Engineer: The target is a DUF1330 domain-containing protein from Alphaproteobacteria.

Target sequence: MAIIDYTRAALDAADSTLAEAGPVYMVNLVRYRDQAIYEATFEAASDLPPCSGREAYFQRYARAFQTIARGEDYSVFWVGNVRGVLVGVAGEAWDDIVIVRYASFATLRRILENPAYAEQAAPHRHAALADWKFMVTTQPELPR

Starting minibinder: MQTLEEHLAEDVEARFFFNYYVELFNKKGKGEAYAEAVTKAYEEKGAEALLDAIYDLADEFSQ

Modelled complex:
């Protein structure tokens, strides 16, 4: 069973580890459902036409995220289509990688903990994704 | 002021979604009109309104 949501414990652990680290680059590996599946408790879904998981992710989730994160210091670093998993466990498959830079882990956490995220963005992510890895990284200083 | 093309070279998010919707509307014969509308909005409102314009115009072009 794929786990497609973060936990408070994981956020707390990352926050304590990264308090002084500066910018974080969040790696999202995603696999979409063929069709988006909304929970019955998300009543706004009754007004939405059916769509694919990928459409829900890029057309609905991303739009809600952008609205909620407006004014926060974040930027999309990379969007890529996964064309193959050359080494992985049996059955492992991914569709896209999205890497987003946040000025700090606290910046990310503030967005995730905004009540509007849970109410207006997360339902679309849950509807869109069959699997998700959400990894926090930092970029080492690189030579020029 | 940078052209839209010049700005998009520096803005991964706006570039991805602009191209995403242009391709979506190309399938409906509307891609060129959509791109022109986004370009006009960028010229009138600047880079900080661009992503909002991309989304809002996508709604209009979707009906």
């Amino acid at each position: 069973m794929a786990i497609i949501d973060y936990t408070r414990a994981a956020l707390d652990a990352a926050d304590s580890t990264l308090a002084e680290a500066g910018p974080v680059y969040m790696v999202n590996l995603v696999r979409y459902r063929d069709q988006a599946i909304y929970e019955a408790t998300f009543e706004a879904a009754s007004d939405l036409p059916p769509c694919s998981g990928r459409e829900a992710y890029f057309q609905r989730y991303a739009r809600a995220f952008q609205t909620i994160a407006r004014g926060e210091d974040y930027s999309v670093f990379w969007v890529g289509n996964v064309r193959g998993v050359l080494v992985g466990v049996a059955g492992e498959a991914w569709d896209d990688i999205v890497i987003v830079r946040y000025a700090s882990f606290a910046t990310l956490r503030r967005i995730l903990e905004n009540p509007a995220y849970a109410e207006q963005a997360a339902p679309h992510r849950h509807a869109a994704l069959a699997d998700w890895k959400f990894m926090v990284t930092t970029q080492p200083e690189l030579p020029r | 002021m940078q052209t839209l093309e010049e700005h998009l070279a520096e803005d991964v998010e706006a570039r991805f979604f602009f191209n995403y919707y242009v391709e979506l509307f190309n399938k409906k014969g509307k891609g060129e009109a959509y791109a022109e509308a986004v370009t006009k909005a960028y010229e009138e409102k600047g880079a900080e309104a661009l992503l909002d314009a991309i989304y809002d115009l996508a709604d209009e072009f979707s009906q």

Analyst: All structures and binding effects discussed here are predictions, not measurements.

Engineer: What happens with E13K and Y21L, both in the binder's second helix?

Analyst: The pair is computed to be strongly unfavorable. In the starting design, binder Glu13 rests against Val76 on a target strand, and binder Tyr21 against Gln59 on a target helix. The variant cannot be placed reliably, so its contacts are unknown. Either the charge reversal or the lost ring could be responsible.

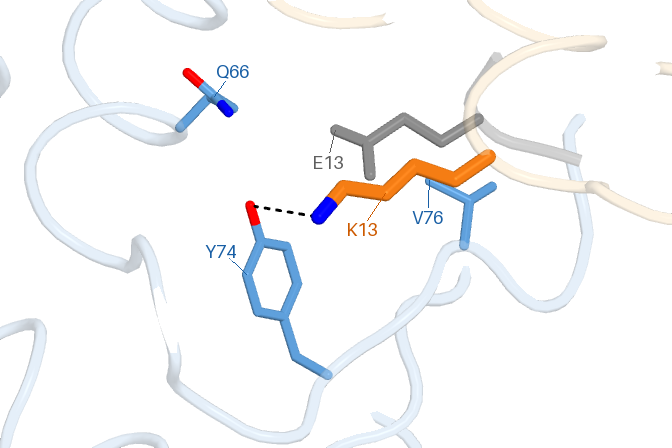
E13K is shown with the old side chain in gray, the new one in orange, and target Gln66, Tyr74 and Val76 in blue. Here and below, any dashes link polar atoms that lie close in one sampled model; some don't hold up in repeat predictions, and the text doesn't count them.

Engineer: How about V12M with E13D?

Analyst: The modelled interaction gets weaker. Binder Val12 touches target Val76 and Phe77, whereas Met12 keeps only Val76. The binder's shorter Asp13 meets target Ser75 and Val76 and hydrogen-bonds to the Val76 backbone. That added bond apparently does not cover the cost of the pair.

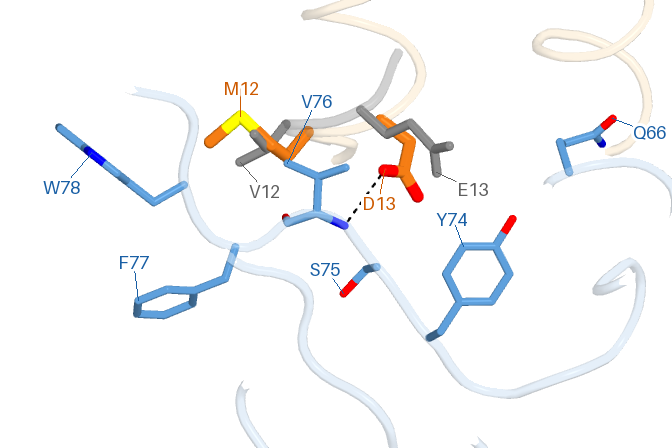
E13D and V12M appear beside target Ser75, Val76 and Phe77.

Engineer: And V12R together with D52E, in the fourth helix?

Analyst: That is a large predicted loss. Binder Val12 lies on target Val76 and Phe77, while binder Asp52 hydrogen-bonds to target Gln66 and forms a salt bridge with Arg70. No dependable binding mode emerges after the swaps. Arginine may suit that nonpolar patch poorly, or the longer acid may miss its partners.

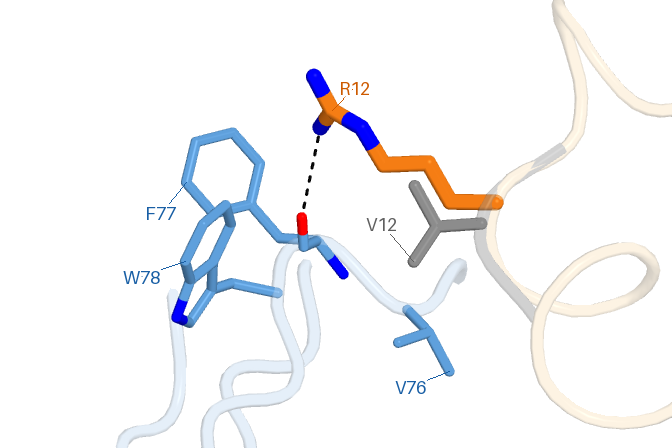
V12R is drawn with target Val76, Phe77 and Trp78.

Engineer: What do Y20M and L51F do?

Analyst: They make the modelled interaction much weaker. Binder Tyr20 lies against target Phe58 and Gln59, hydrogen-bonding to the latter, and binder Leu51 meets target Gln66. The new contacts are uncertain. Methionine lacks tyrosine's ring and hydroxyl, a plausible cost, though the added bulk of binder Phe51 could also matter.

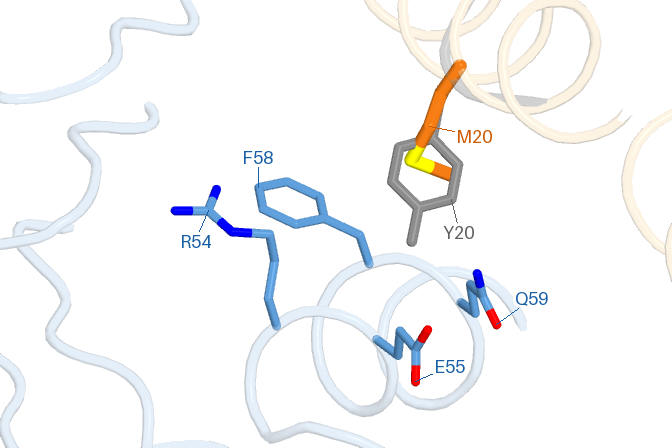
Y20M is shown among target Arg54, Glu55, Phe58 and Gln59.

Engineer: Suppose the fourth helix takes D56E and D59W.

Analyst: This design is computed to be unfavorable. Both binder aspartates form salt bridges with target Arg63, which Glu56 and Trp59 only graze. Losing that charge pairing is the likely reason, and glutamate does not preserve the bridge here despite keeping the charge.

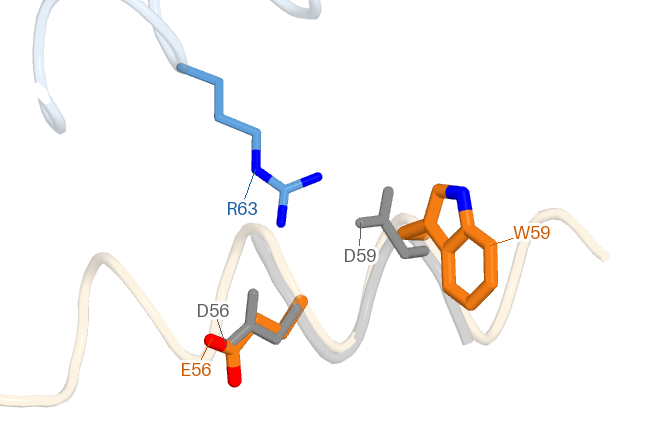
D56E and D59W appear with target Arg63.

Engineer: What about exchanging acids, with E13D and D59E?

Analyst: The result is a predicted loss. Binder Glu59 keeps the salt bridge to target Arg63, and binder Asp13 still touches target Val76 while adding a hydrogen bond to its backbone. These contacts don't explain the decline.

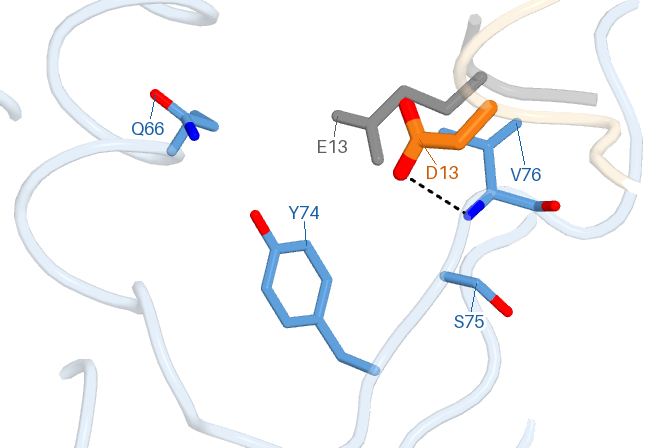
E13D is drawn near target Tyr74, Ser75 and Val76.

Engineer: How does a design with V12I and E13L fare?

Analyst: It is computed to be highly unfavorable. Both original binder residues touch target Val76, and with the replacements the binder has no clear placement. More hydrocarbon is not automatically useful along this strand: isoleucine might crowd it, or leucine might remove a helpful polar group.

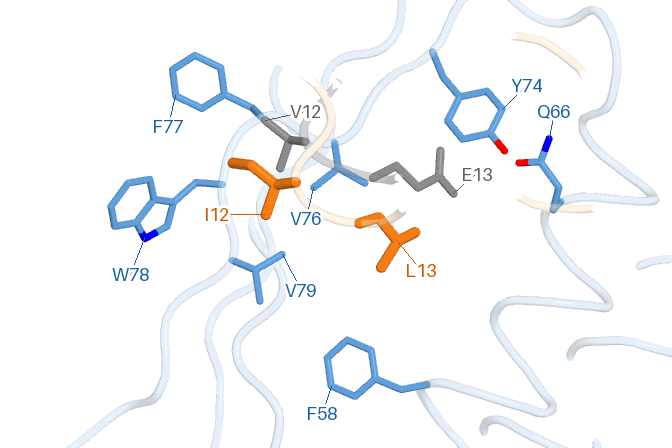
V12I and E13L are shown with target Tyr74, Val76, Phe77 and Val79.

Engineer: What does F16W do alone?

Analyst: It weakens the modelled interaction. Binder Phe16, in the second helix, sits against target Phe58 and Val79, spanning a helix and a strand. The variant's position is unresolved, so it is only an inference that the larger ring fits poorly in this version of the binder.

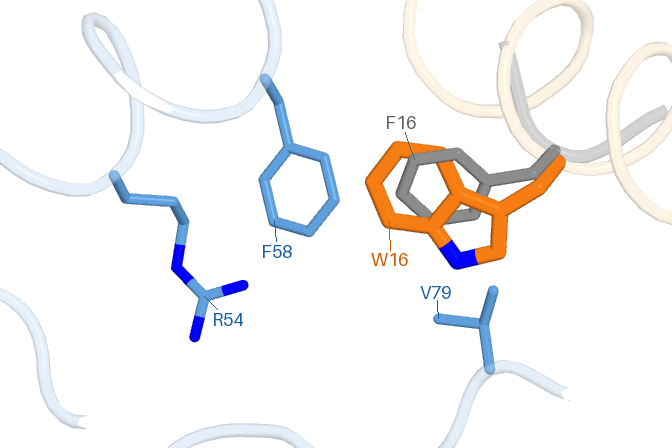
F16W appears beside target Arg54, Phe58 and Val79.

Engineer: And removing two hydroxyls, with Y21F and Y55F?

Analyst: Predicted binding is essentially unchanged, so the starting design remains the incumbent. Binder Phe21 touches target Gln59 as the tyrosine does. Binder Phe55 keeps target Arg63 and trades Gln66 for Ala62. Neither hydroxyl seems essential in this setting.

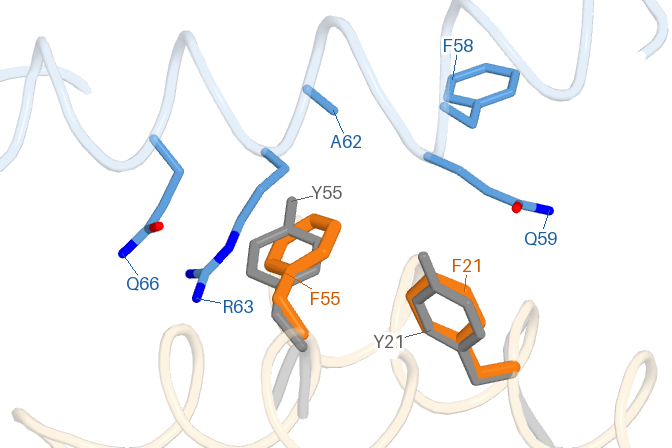
Y55F and Y21F are drawn with target Gln59, Ala62, Arg63 and Gln66.

Engineer: What if Y55F is paired with Y42F, in the third helix?

Analyst: The computed effect is about neutral, and neither swap is kept. Binder position 42 has no lasting contact with the target as either residue. Binder Phe55 retains target Arg63 and Gln66 and adds Ala62, with no evident benefit.

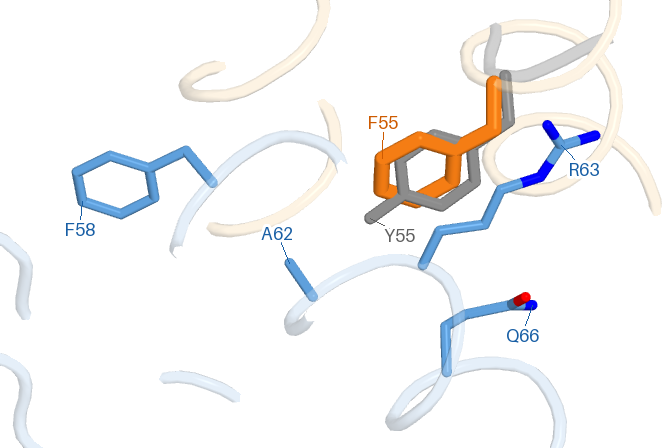
Y55F is shown near target Ala62, Arg63 and Gln66.

Engineer: What comes of E13K with Y20G?

Analyst: A steep predicted loss. Binder Glu13 ordinarily meets target Val76, and binder Tyr20 meets target Phe58 and Gln59, but this variant gives no trustworthy complex. Glycine removes the whole side chain and tends to destabilize helices, which may compound any cost of reversing the charge.

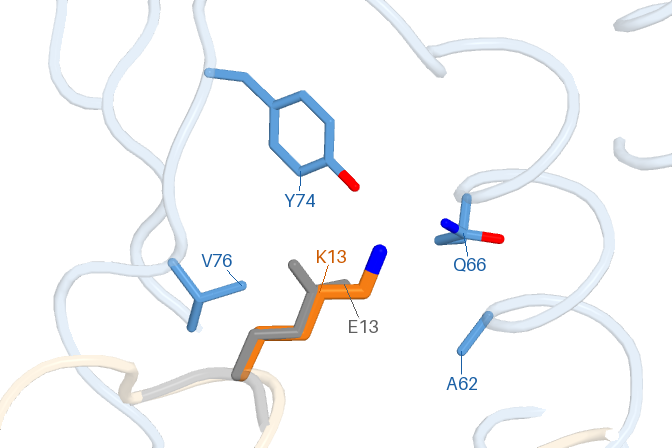
E13K is shown near target Tyr74 and Val76, with the variant laid onto the earlier design's pose.

Engineer: What comes of F17M with L24W, both in the second helix?

Analyst: A large predicted gain, and this design becomes the incumbent. Binder Phe17 touches target Phe58 and Ala62, while Met17 keeps Phe58. Binder Leu24 only brushes target Gln59, but Trp24 settles against target Glu55. The broad indole may extend the interface along the target helix, and flexible methionine may ease the fit, though their contributions cannot be separated.

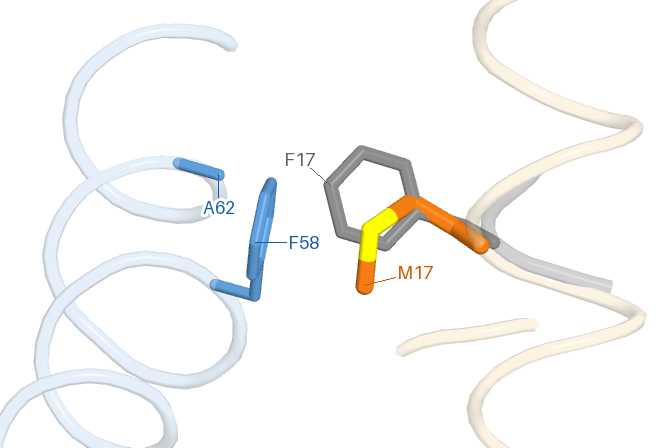
F17M appears with target Phe58 and Ala62.

Engineer: With those carried forward, what about F16L and L51K?

Analyst: The modelled interaction gets far weaker. The incumbent sets Phe16 against target Phe58 and Val79, and Leu51 against target Gln66. Where the variant sits is unclear. Leucine may underfill the aromatic site, and lysine may be unwelcome near the target helix bearing Arg63.

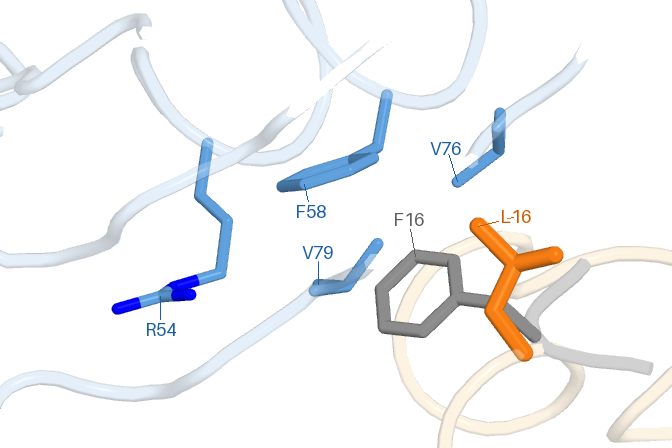
F16L is drawn among target Phe58, Val76 and Val79.

Engineer: How do F16W and Y55N compare with the incumbent?

Analyst: They are computed to be favorable, and both are kept. Binder Trp16 retains phenylalanine's contacts with target Phe58 and Val79 and also reaches Tyr57 and Val98. Binder Asn55 stays against target Arg63 and adds a hydrogen bond to Gln66. Elsewhere, binder Val12 gains target Trp78, and binder Glu13 touches and hydrogen-bonds to target Tyr74. Binder Asp52 loses its bond to target Gln66, and binder Asp56 its bridge to target Arg63. Since F16W alone is a predicted loss in the starting design, its value seems to depend on Asn55, the swaps already adopted, or both.

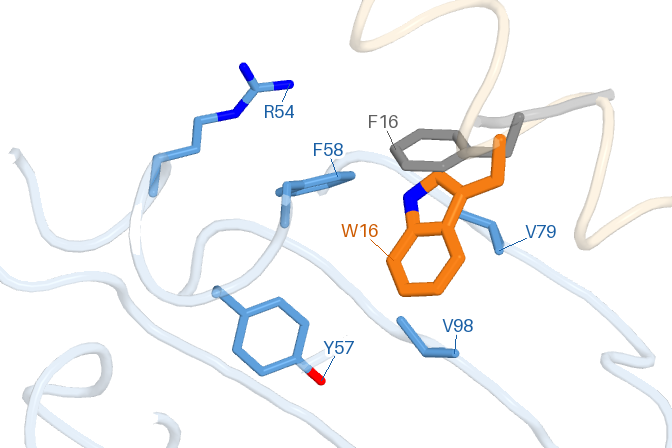
F16W is shown with target Tyr57, Phe58, Val79 and Val98.

Engineer: From there, what do E13N and N55V do?

Analyst: They bring a large predicted loss. In the incumbent, Glu13 hydrogen-bonds to target Tyr74 and Asn55 to target Gln66. The variant has no reliable placement, but asparagine may be too short for the first bond, and valine's side chain cannot make the second.

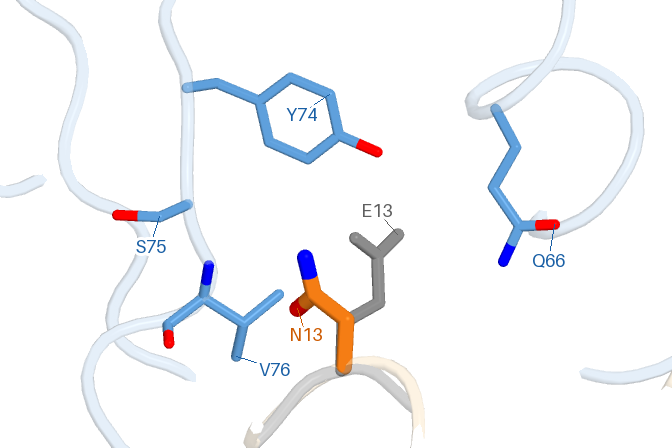
E13N appears near target Tyr74, Ser75 and Val76, with the variant overlaid on the earlier design's pose.

Engineer: And W16H with W24K?

Analyst: That combination is computed to be very unfavorable. Binder Trp16 contacts target Tyr57, Phe58, Val79 and Val98, and binder Trp24 leans on target Glu55. The replacements' contacts cannot be assigned. Histidine is smaller and more polar, so it may fill the hydrophobic site poorly, and any attraction between lysine and that glutamate appears insufficient.

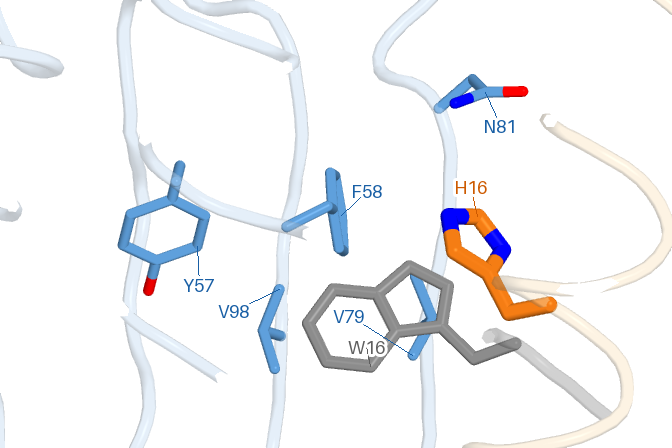
W16H is drawn beside target Tyr57, Phe58, Val79 and Val98.

Engineer: What about F61L, in the fourth helix?

Analyst: The modelled interaction gets stronger, making this the incumbent. Neither Phe61 nor Leu61 of the binder has a steady target contact. Binder Trp24, however, goes from leaning on target Glu55 to hydrogen-bonding with it, and now touches target Gln59. A shift in how the binder's helices pack could be responsible, but direct contacts offer no explanation.

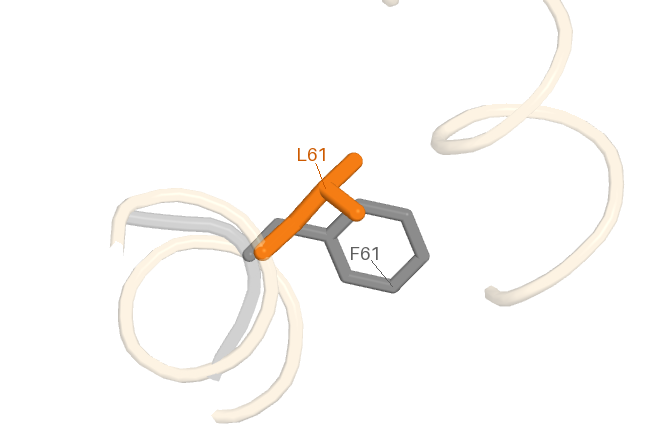
F61L is shown with no target residue close enough to draw.

Engineer: Which design is best overall?

Analyst: The one carrying F16W, F17M, L24W, Y55N and F61L. It shows a large predicted gain over the start, and its interface is modelled with confidence.

Final sequence: MQTLEEHLAEDVEARWMFNYYVEWFNKKGKGEAYAEAVTKAYEEKGAEALLDAINDLADELSQ

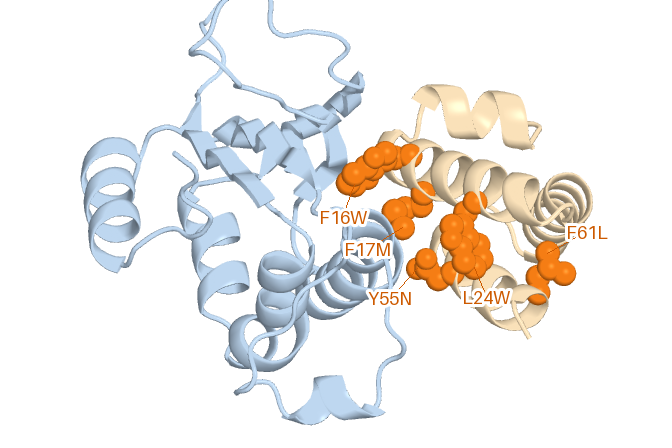
The whole final complex has the target in pale blue and the binder in pale orange, with side chains that differ from the start as orange spheres.

Engineer: What does this target want from a binder?

Analyst: The predictions favor large nonpolar and aromatic side chains on the binder's second helix, gathered around target Phe58. Binder Trp16 reaches target Tyr57, Val79 and Val98 as well, with binder Met17 alongside, although that tryptophan is favored only in company with other swaps. Binder Tyr20, Tyr21 and Trp24 combine ring packing with hydrogen bonds to target Gln59, Arg63 and Glu55, respectively. At the strand, the models favor compact binder Val12 against target Val76 through Val79, and binder Glu13 reaching target Tyr74.

On the fourth helix they favor mostly polar partners: binder Asp52 for target Arg70, binder Asp59 for target Arg63, and binder Asn55 for target Gln66, which binder Leu51 also touches. Away from the interface, leucine is preferred to phenylalanine at binder position 61.

The predictions argue against enlarging binder Val12, replacing Glu13 or Leu51, removing the rings at 20, 21 or 24, shrinking position 16, or altering the bridging aspartates. Those warnings all come from paired swaps, so the cost at any single position remains uncertain.